# Reading the interface of a minibinder against HED60_18830

The starting design is a 76-residue minibinder whose second helix lies across several strands and a helix of its target, the UPF0102 protein HED60_18830 from Planctomycetales.

Target sequence: MRRWMQLLMRGPDRAVTLGARGERAAASHLKHTGYRILAKNLRSRFGEIDLLAEHRPSGTIIIVEVKTMRSEDPPPEVHVDHHKRRKLSALASQLVKRYRLEDRPVRFDVIGIVWPEGEKQPSRLTHHEAAFESTL

Starting binder sequence: MEMTEEERKERIRELKRQLRRAKRSYRRYKKAYDKEKAKSEGEQDDDEIMLNRIYLKWLRWRIGDLKEEIAELEAQ

Predicted complex (target, then binder):
């Protein structure tokens, strides 16, 4: 087996975690459904966001939590726990205040992904718009 | 088109006001971004750099969208 054939079969991607693959699939989904990605894996003193996007038709700022599982049992949870909701709401509030975006709608979405072991793509991707409301 | 000539003119005026505001914000935060990036690496506020970079990206998109809509309306 020639070495170049092995590289072609693996592709250009590095070995990646399940979570990283899920986030890539979620970002691809957003790009193909009218969103523009502002940031991936945003980490700051204000908190952490898996994906930050804008829904181009509406101008809505979208804070996206990505949940990736190997199977549908249990399925990816749509609901974000109280602690995480508070953190994401506080982060959204800080961004709006810092950049004077008070006139922009902000939405919190969840993208659930089922990616079985050994598969080259997810078996299911579900985009839950407005999965929760701001706690602030 | 369902928009009257006066409604179209008023929409263009409003969009141009928004465009001017977005351009001012872009200049302000670009200057702030460049100033922070000019500091020694150990003196830089990494959060400030990252957040301003994100906001500048959004402003570039906003400015482009406003210009496109204005041009579309002016061509009618």
């Amino acid at each position: 087996m020639r070495r170049w054939m092995q590289l072609l079969m693996r592709g250009p991607d590095r070995a990646v975690t399940l979570g990283a693959r899920g986030e890539r699939a979620a970002a691809s989904h957003l790009k193909h459904t009218g969103y523009r990605i502002l940031a991936k894996n945003l980490r700051s003193r204000f908190g952490e966001i898996d994906l930050l996007a804008e829904h181009r038709p509406s101008g809505t700022i979208i804070i996206v939590e990505v949940k990736t599982m190997r199977s549908e049992d249990p399925p990816p949870e749509v609901h974000v726990d109280h602690h995480k909701r508070r953190k994401l709401s506080a982060l959204a509030s800080q961004l709006v205040k810092r950049y004077r975006l008070e006139d922009r709608p902000v939405r919190f979405d969840v993208i659930g992904i089922v990616w079985p072991e050994g598969e080259k793509q997810p078996s299911r991707l579900t985009h839950h718009e407005a999965a929760f409301e701001s706690t602030l | 088109m369902e928009m009257t000539e006066e409604e179209r003119k008023e929409r263009i005026r409003e969009l141009k006001r928004q465009l001017r505001r977005a351009k001012r914000s872009y200049r302000r935060y670009k200057k702030a971004y460049d100033k922070e990036k000019a500091k020694s690496e150990g003196e830089q506020d990494d959060d400030e750099i990252m957040l301003n970079r994100i906001y500048l990206k959004w402003l570039r998109w906003r400015i482009g969208d406003l210009k496109e809509e204005i041009a579309e309306l002016e061509a009618q």

Binder residues M50, L51, I54, Y55, W58 and W61 form a largely hydrophobic face. Around them, binder D45, D47, E48 and D65 pair with target arginines. All structures and effects described here come from computational prediction and may differ from real binding.

Each design makes replacements in the binder of the running best, which at first is the starting design.

## 1. E48→R and N52→Y

Binder E48 forms a salt bridge with target R98, and binder N52 hydrogen-bonds to target R98 and Y99. The variant is predicted to perform far worse than the running best. The model finds no reliable placement for it. Arginine may repel target R98, while tyrosine may be too large for the asparagine's niche.

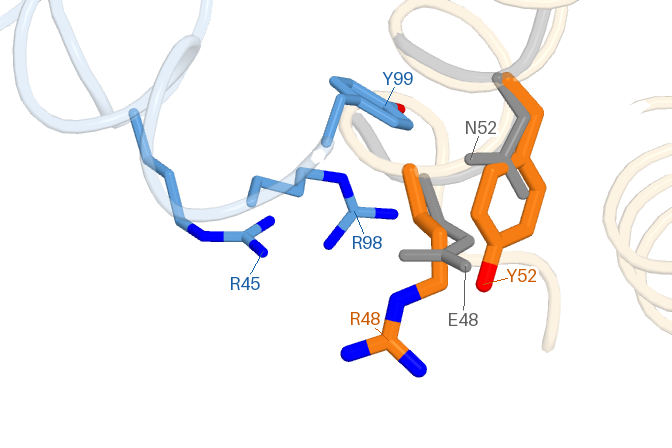
N52→Y and E48→R are overlaid on the earlier pose near target R45, R98 and Y99, with old side chains gray, new ones orange and target residues blue. Throughout, dashed lines are the polar contacts of just the one model drawn; the description keeps to bonds found in a majority of the models.

## 2. D47→A and W58→Y

Binder D47 touches target S44 and holds target R45 by its backbone and its charge. Binder W58 rests against target L38, L101 and R104 and hydrogen-bonds to target E54. Predicted binding strength is far lower than for the running best, and the pose is uncertain. Alanine cannot make aspartate's polar contacts, a plausible cost, though the replacements are not tested separately.

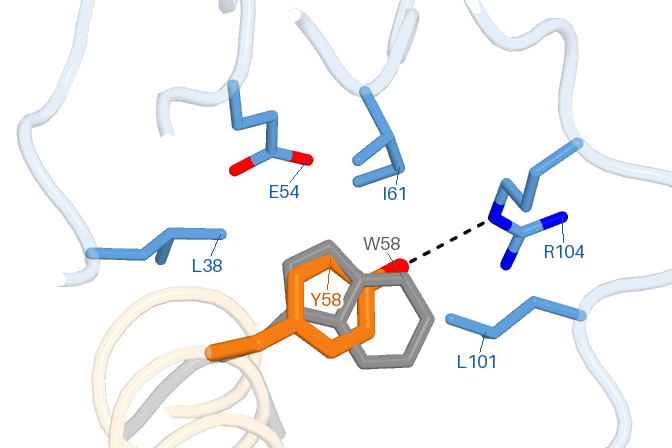
W58→Y is shown with target L38, E54, I61, L101 and R104.

## 3. N52→V and Y55→L

Binder N52 hydrogen-bonds to target R98 and Y99, and binder Y55 lies against that same tyrosine. Put simply, the pair is expected to make the binder stick much less tightly. No dependable complex emerges. Valine has no polar side-chain group and suits helices poorly, either of which could contribute.

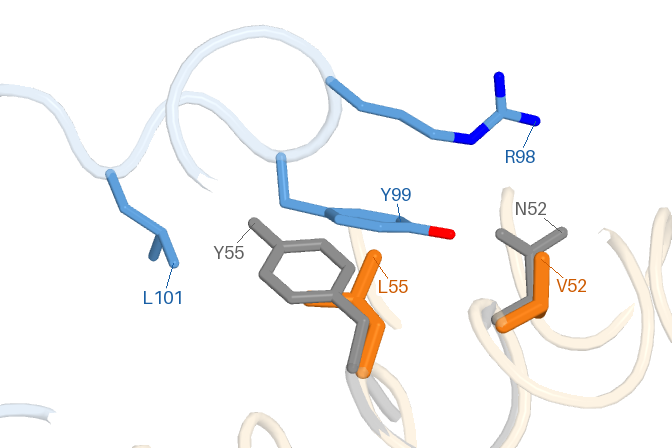
N52→V and Y55→L are shown with target R98, Y99 and L101.

## 4. L51→Y and K57→Y

Binder L51 nestles against target F46 and Y99, while binder K57 only grazes target I37 and L38. Modeling suggests that the binder loses much of its affinity, leaving its position unresolved. A rigid aromatic ring may not fit the space that leucine fills.

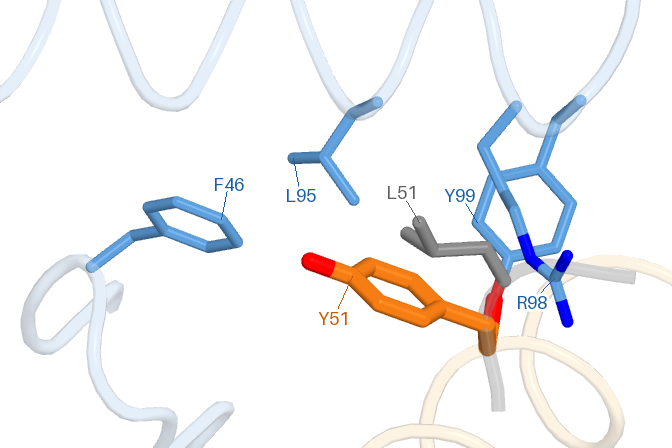
L51→Y is shown with target F46, L95, R98 and Y99.

## 5. D47→E and K57→E

Binder D47 engages target S44 and R45, and binder K57 brushes target I37 and L38. Predicted binding moves sharply downward, with no trustworthy pose. Glutamate keeps the charge at position 47 but reaches farther, perhaps spoiling the hydrogen bond to the target backbone. The charge reversal at 57 may also matter.

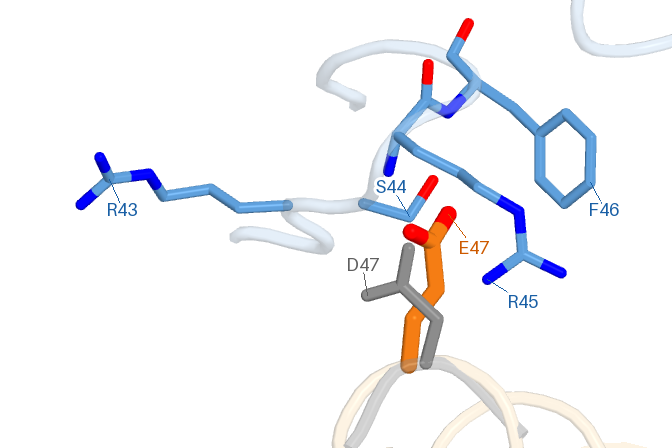
D47→E is overlaid on the earlier pose beside target R43, S44, R45 and F46.

## 6. W61→D and D65→Y

Binder W61 covers target R36, I37 and L38, and binder D65 pairs with target R36 and R56. Against the target, the variant is expected to perform far worse than the running best. It cannot be placed with confidence. Aspartate offers little of tryptophan's broad surface and tyrosine lacks a charge, so both packing and ion pairing probably suffer.

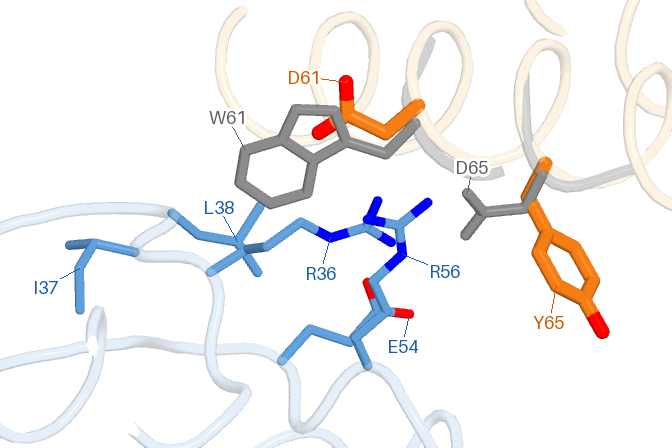
W61→D and D65→Y are overlaid on the earlier pose near target R36, I37, L38, E54 and R56.

## 7. D45→V and D65→E

Binder D45, in the loop before the second helix, pairs with target R45, while binder D65 pairs with target R36 and R56. Computed binding strength falls far below that of the running best, and no clear binding mode appears. Valine gives up a salt bridge, and the longer glutamate may misplace its charge.

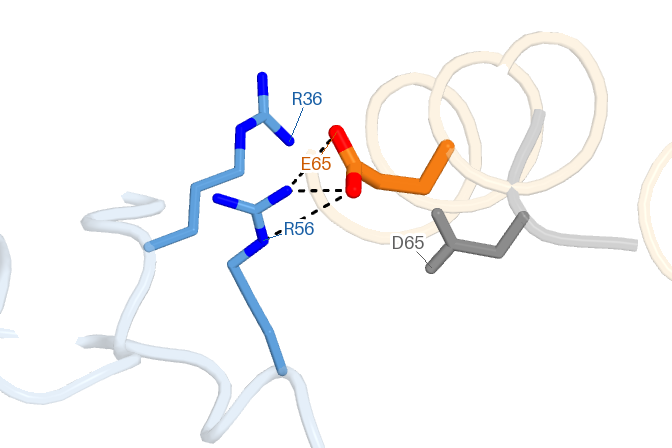
D65→E is shown with target R36 and R56.

## 8. E48→R and D65→Y

Binder E48 faces target R98, and binder D65 faces target R36 and R56. In the model, these replacements make the binder stick far less tightly, without a settled pose. Removing acids at opposite ends of the interface probably weakens the match to this arginine-rich surface.

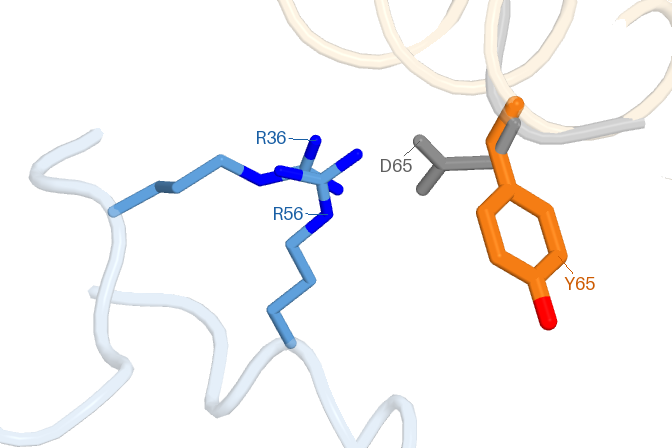
D65→Y is overlaid on the earlier pose beside target R36 and R56.

## 9. E48→I and D65→F

The same binder acids, partners of target R98 and of target R36 and R56, now become hydrophobic. Modeling suggests a large loss of affinity, and the arrangement of the chains is unclear. No positive charge is added here, so repulsion is probably not the whole explanation for design 8. Losing the salt bridges may be enough.

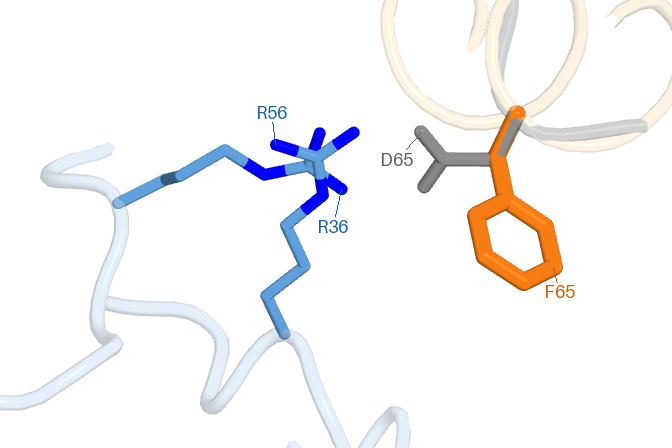
D65→F is overlaid on the earlier pose beside target R36 and R56.

## 10. E48→Q and Y55→I

Binder E48 pairs with target R98, and binder Y55 leans on target Y99. The predicted direction for binding is steeply downward, with no credible pose. Glutamine keeps glutamate's shape but not its charge. Isoleucine branches close to the backbone and may fit awkwardly in this helix. Either could be responsible.

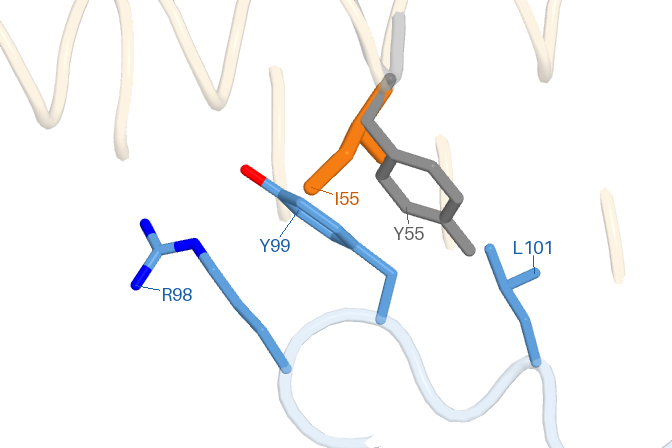
Y55→I is overlaid on the earlier pose near target R98, Y99 and L101.

## 11. R13→K and Y55→L

Binder R13, in the first helix, has no lasting contact with the target, while binder Y55 lies against target Y99. The variant is predicted to perform far better than the running best, and both replacements are carried forward.

Binder K13 also makes no lasting contact, but binder L55 packs against both target R98 and Y99. The first helix gains new partners: binder R21 hydrogen-bonds to the backbone of target L101 and pairs with target D103, and binder S25 hydrogen-bonds to target E102. Meanwhile binder Y29 leaves target Y99, binder M50 leaves target S44, and binder L51 leaves target F46.

The smaller leucine may let the binder settle differently, although its effect is not isolated from that of R13→K. Since design 3 also contains Y55→L, valine at 52 now looks the likelier problem there.

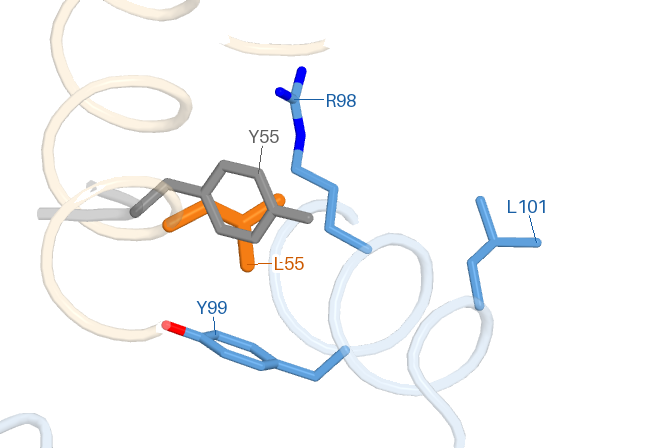
Y55→L is shown with target R98, Y99 and L101.

## 12. Y29→S and D47→E

In the running best, binder Y29 just skims target E102, and binder D47 rests on target S44. Expected binding strength is far lower than for the running best, with no reliable pose. These modest contacts do not explain so large a drop, though D47→E also accompanies the loss in design 5.

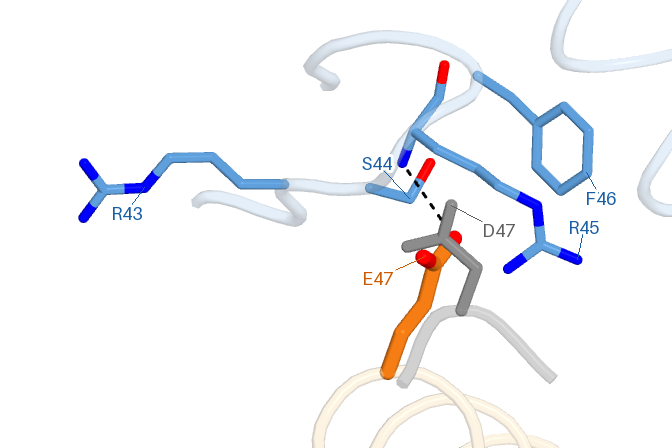
D47→E is shown with target R43, S44, R45 and F46.

## 13. E48→F and M50→F

Binder E48 pairs with target R98, and binder M50 lies against target L42 and L91. Put simply, the binder is predicted to stick much less tightly, and its placement becomes doubtful. One phenylalanine removes a charge, while the other may crowd a site that flexible methionine can adapt to.

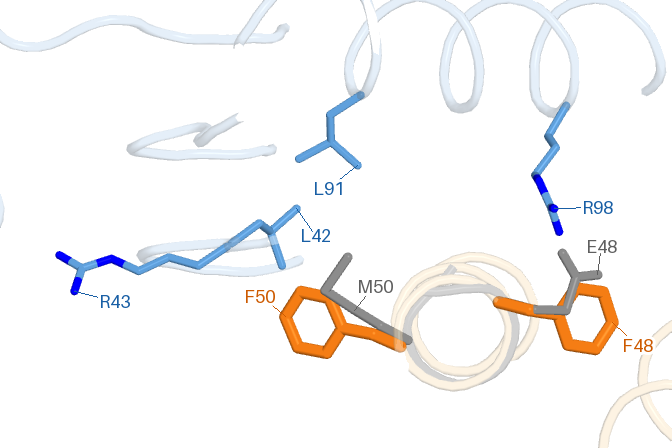
M50→F and E48→F are overlaid on the earlier pose near target L42, R43, L91 and R98.

## 14. D47→G and E48→L

Binder D47 touches target S44, and binder E48 forms its salt bridge with target R98. Modeling suggests that affinity drops greatly, and it yields no convincing complex. Two neighboring acids disappear from a region facing target arginines, and glycine may also loosen the start of the helix.

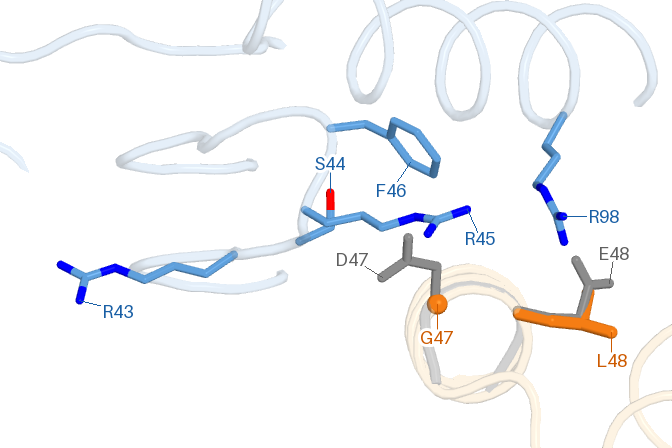
D47→G and E48→L are overlaid on the earlier pose near target R43, S44, R45, F46 and R98.

## 15. N52→D and W58→Y

Binder N52 hydrogen-bonds to target R98. Binder W58 contacts target L38, I61, Y99, E102 and R104 and hydrogen-bonds to target E54. Predicted binding moves upward, and this design becomes the running best.

Binder D52 turns the hydrogen bond with target R98 into a salt bridge. Binder Y58 keeps the packing against target L38, I61, Y99 and R104, but gives up target E54 and E102. Nearby, binder L59 gains contact with target E102, and binder W61 with target I37.

Aspartate adds a complementary charge with almost no change of shape, which plausibly helps, but neither replacement can claim the gain alone. Tyrosine's acceptability here hints that D47→A was the trouble in design 2, although the surrounding sequence differs.

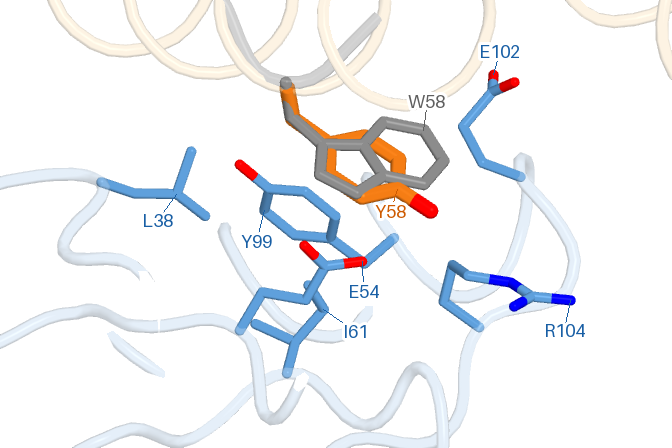
W58→Y is shown with target L38, E54, I61, Y99, E102 and R104.

## 16. L51→R and Y58→R

Binder L51 now sits against target Q94, L95 and R98, and binder Y58 against target L38, I61, Y99 and R104. The variant is predicted to perform far worse than the running best, with no well-defined pose. The arginines would probably bury positive charge at hydrophobic sites already bordered by target arginines.

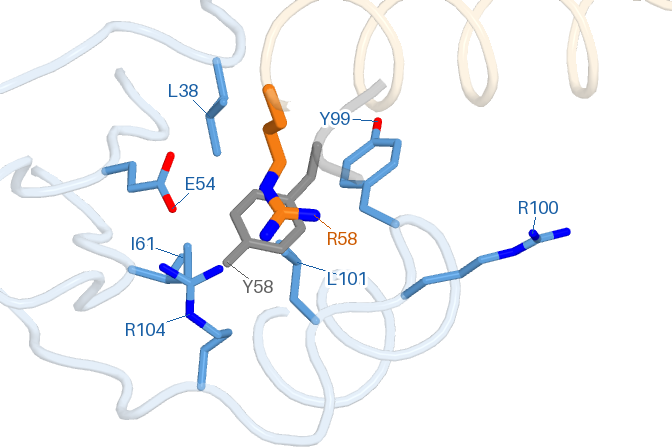
Y58→R is shown with target L38, E54, I61, Y99, R100, L101 and R104.

## 17. M50→F and I54→L

Binder M50 touches target L42, and binder I54 fits against target A39 and L42. Modeled binding strength is far below that of the running best, and the pose is again uncertain. Both positions remain hydrophobic, so shape is the likelier issue. M50→F also appears in design 13, but I54→L may share the blame.

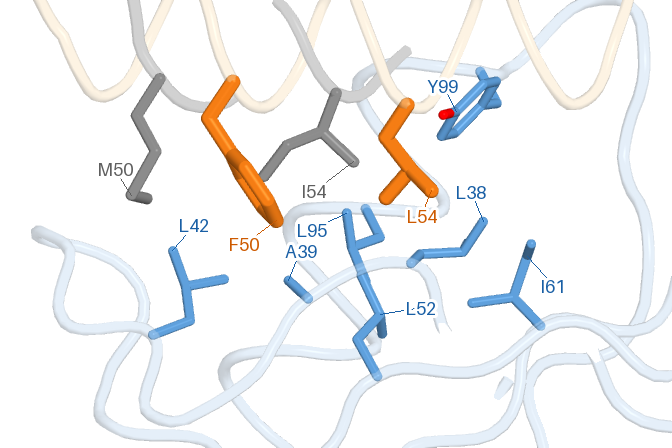
I54→L and M50→F are shown with target L38, A39, L42, L52, I61, L95 and Y99.

## The resulting binder

Design 15 is the best overall, carrying R13→K, N52→D, Y55→L and W58→Y. It is predicted to bind far better than the starting design, and its interface is modeled with confidence.

Final binder sequence: MEMTEEERKERIKELKRQLRRAKRSYRRYKKAYDKEKAKSEGEQDDDEIMLDRILLKYLRWRIGDLKEEIAELEAQ

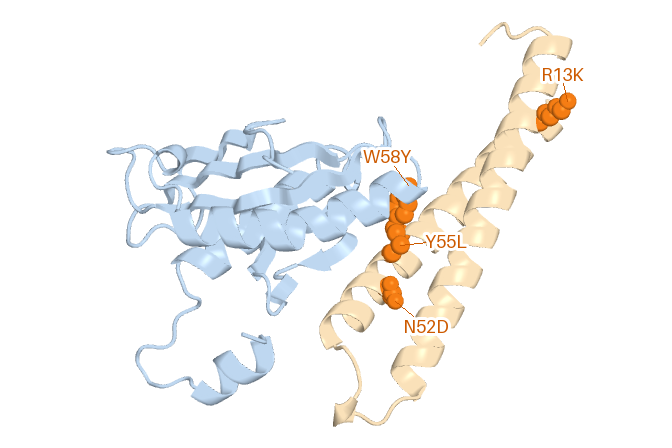
The whole final complex shows the target in pale blue and the binder in pale orange, with side chains that differ from the start as orange spheres.

## What the target wants

The predictions favor a closely fitted hydrophobic face bordered by acids, though paired replacements leave each position's preference an inference.

In the center, they favor binder M50 and I54 against target L42, binder L51 against target L95, and binder L55 against target Y99. Aromatic rings suit binder positions 58 and 61, on either side of the contact with target L38.

At the rim, they favor binder D45 and D47 facing target R45, binder E48 and D52 facing target R98, and binder D65 facing target R36. In the first helix, binder R21 and S25 supply hydrogen bonds to target L101 and E102.

The predictions argue against removing the rim acids, lengthening the aspartates at binder positions 47 and 65, putting aromatic rings at 50 or 51, and placing charged side chains at 51, 58 or 61.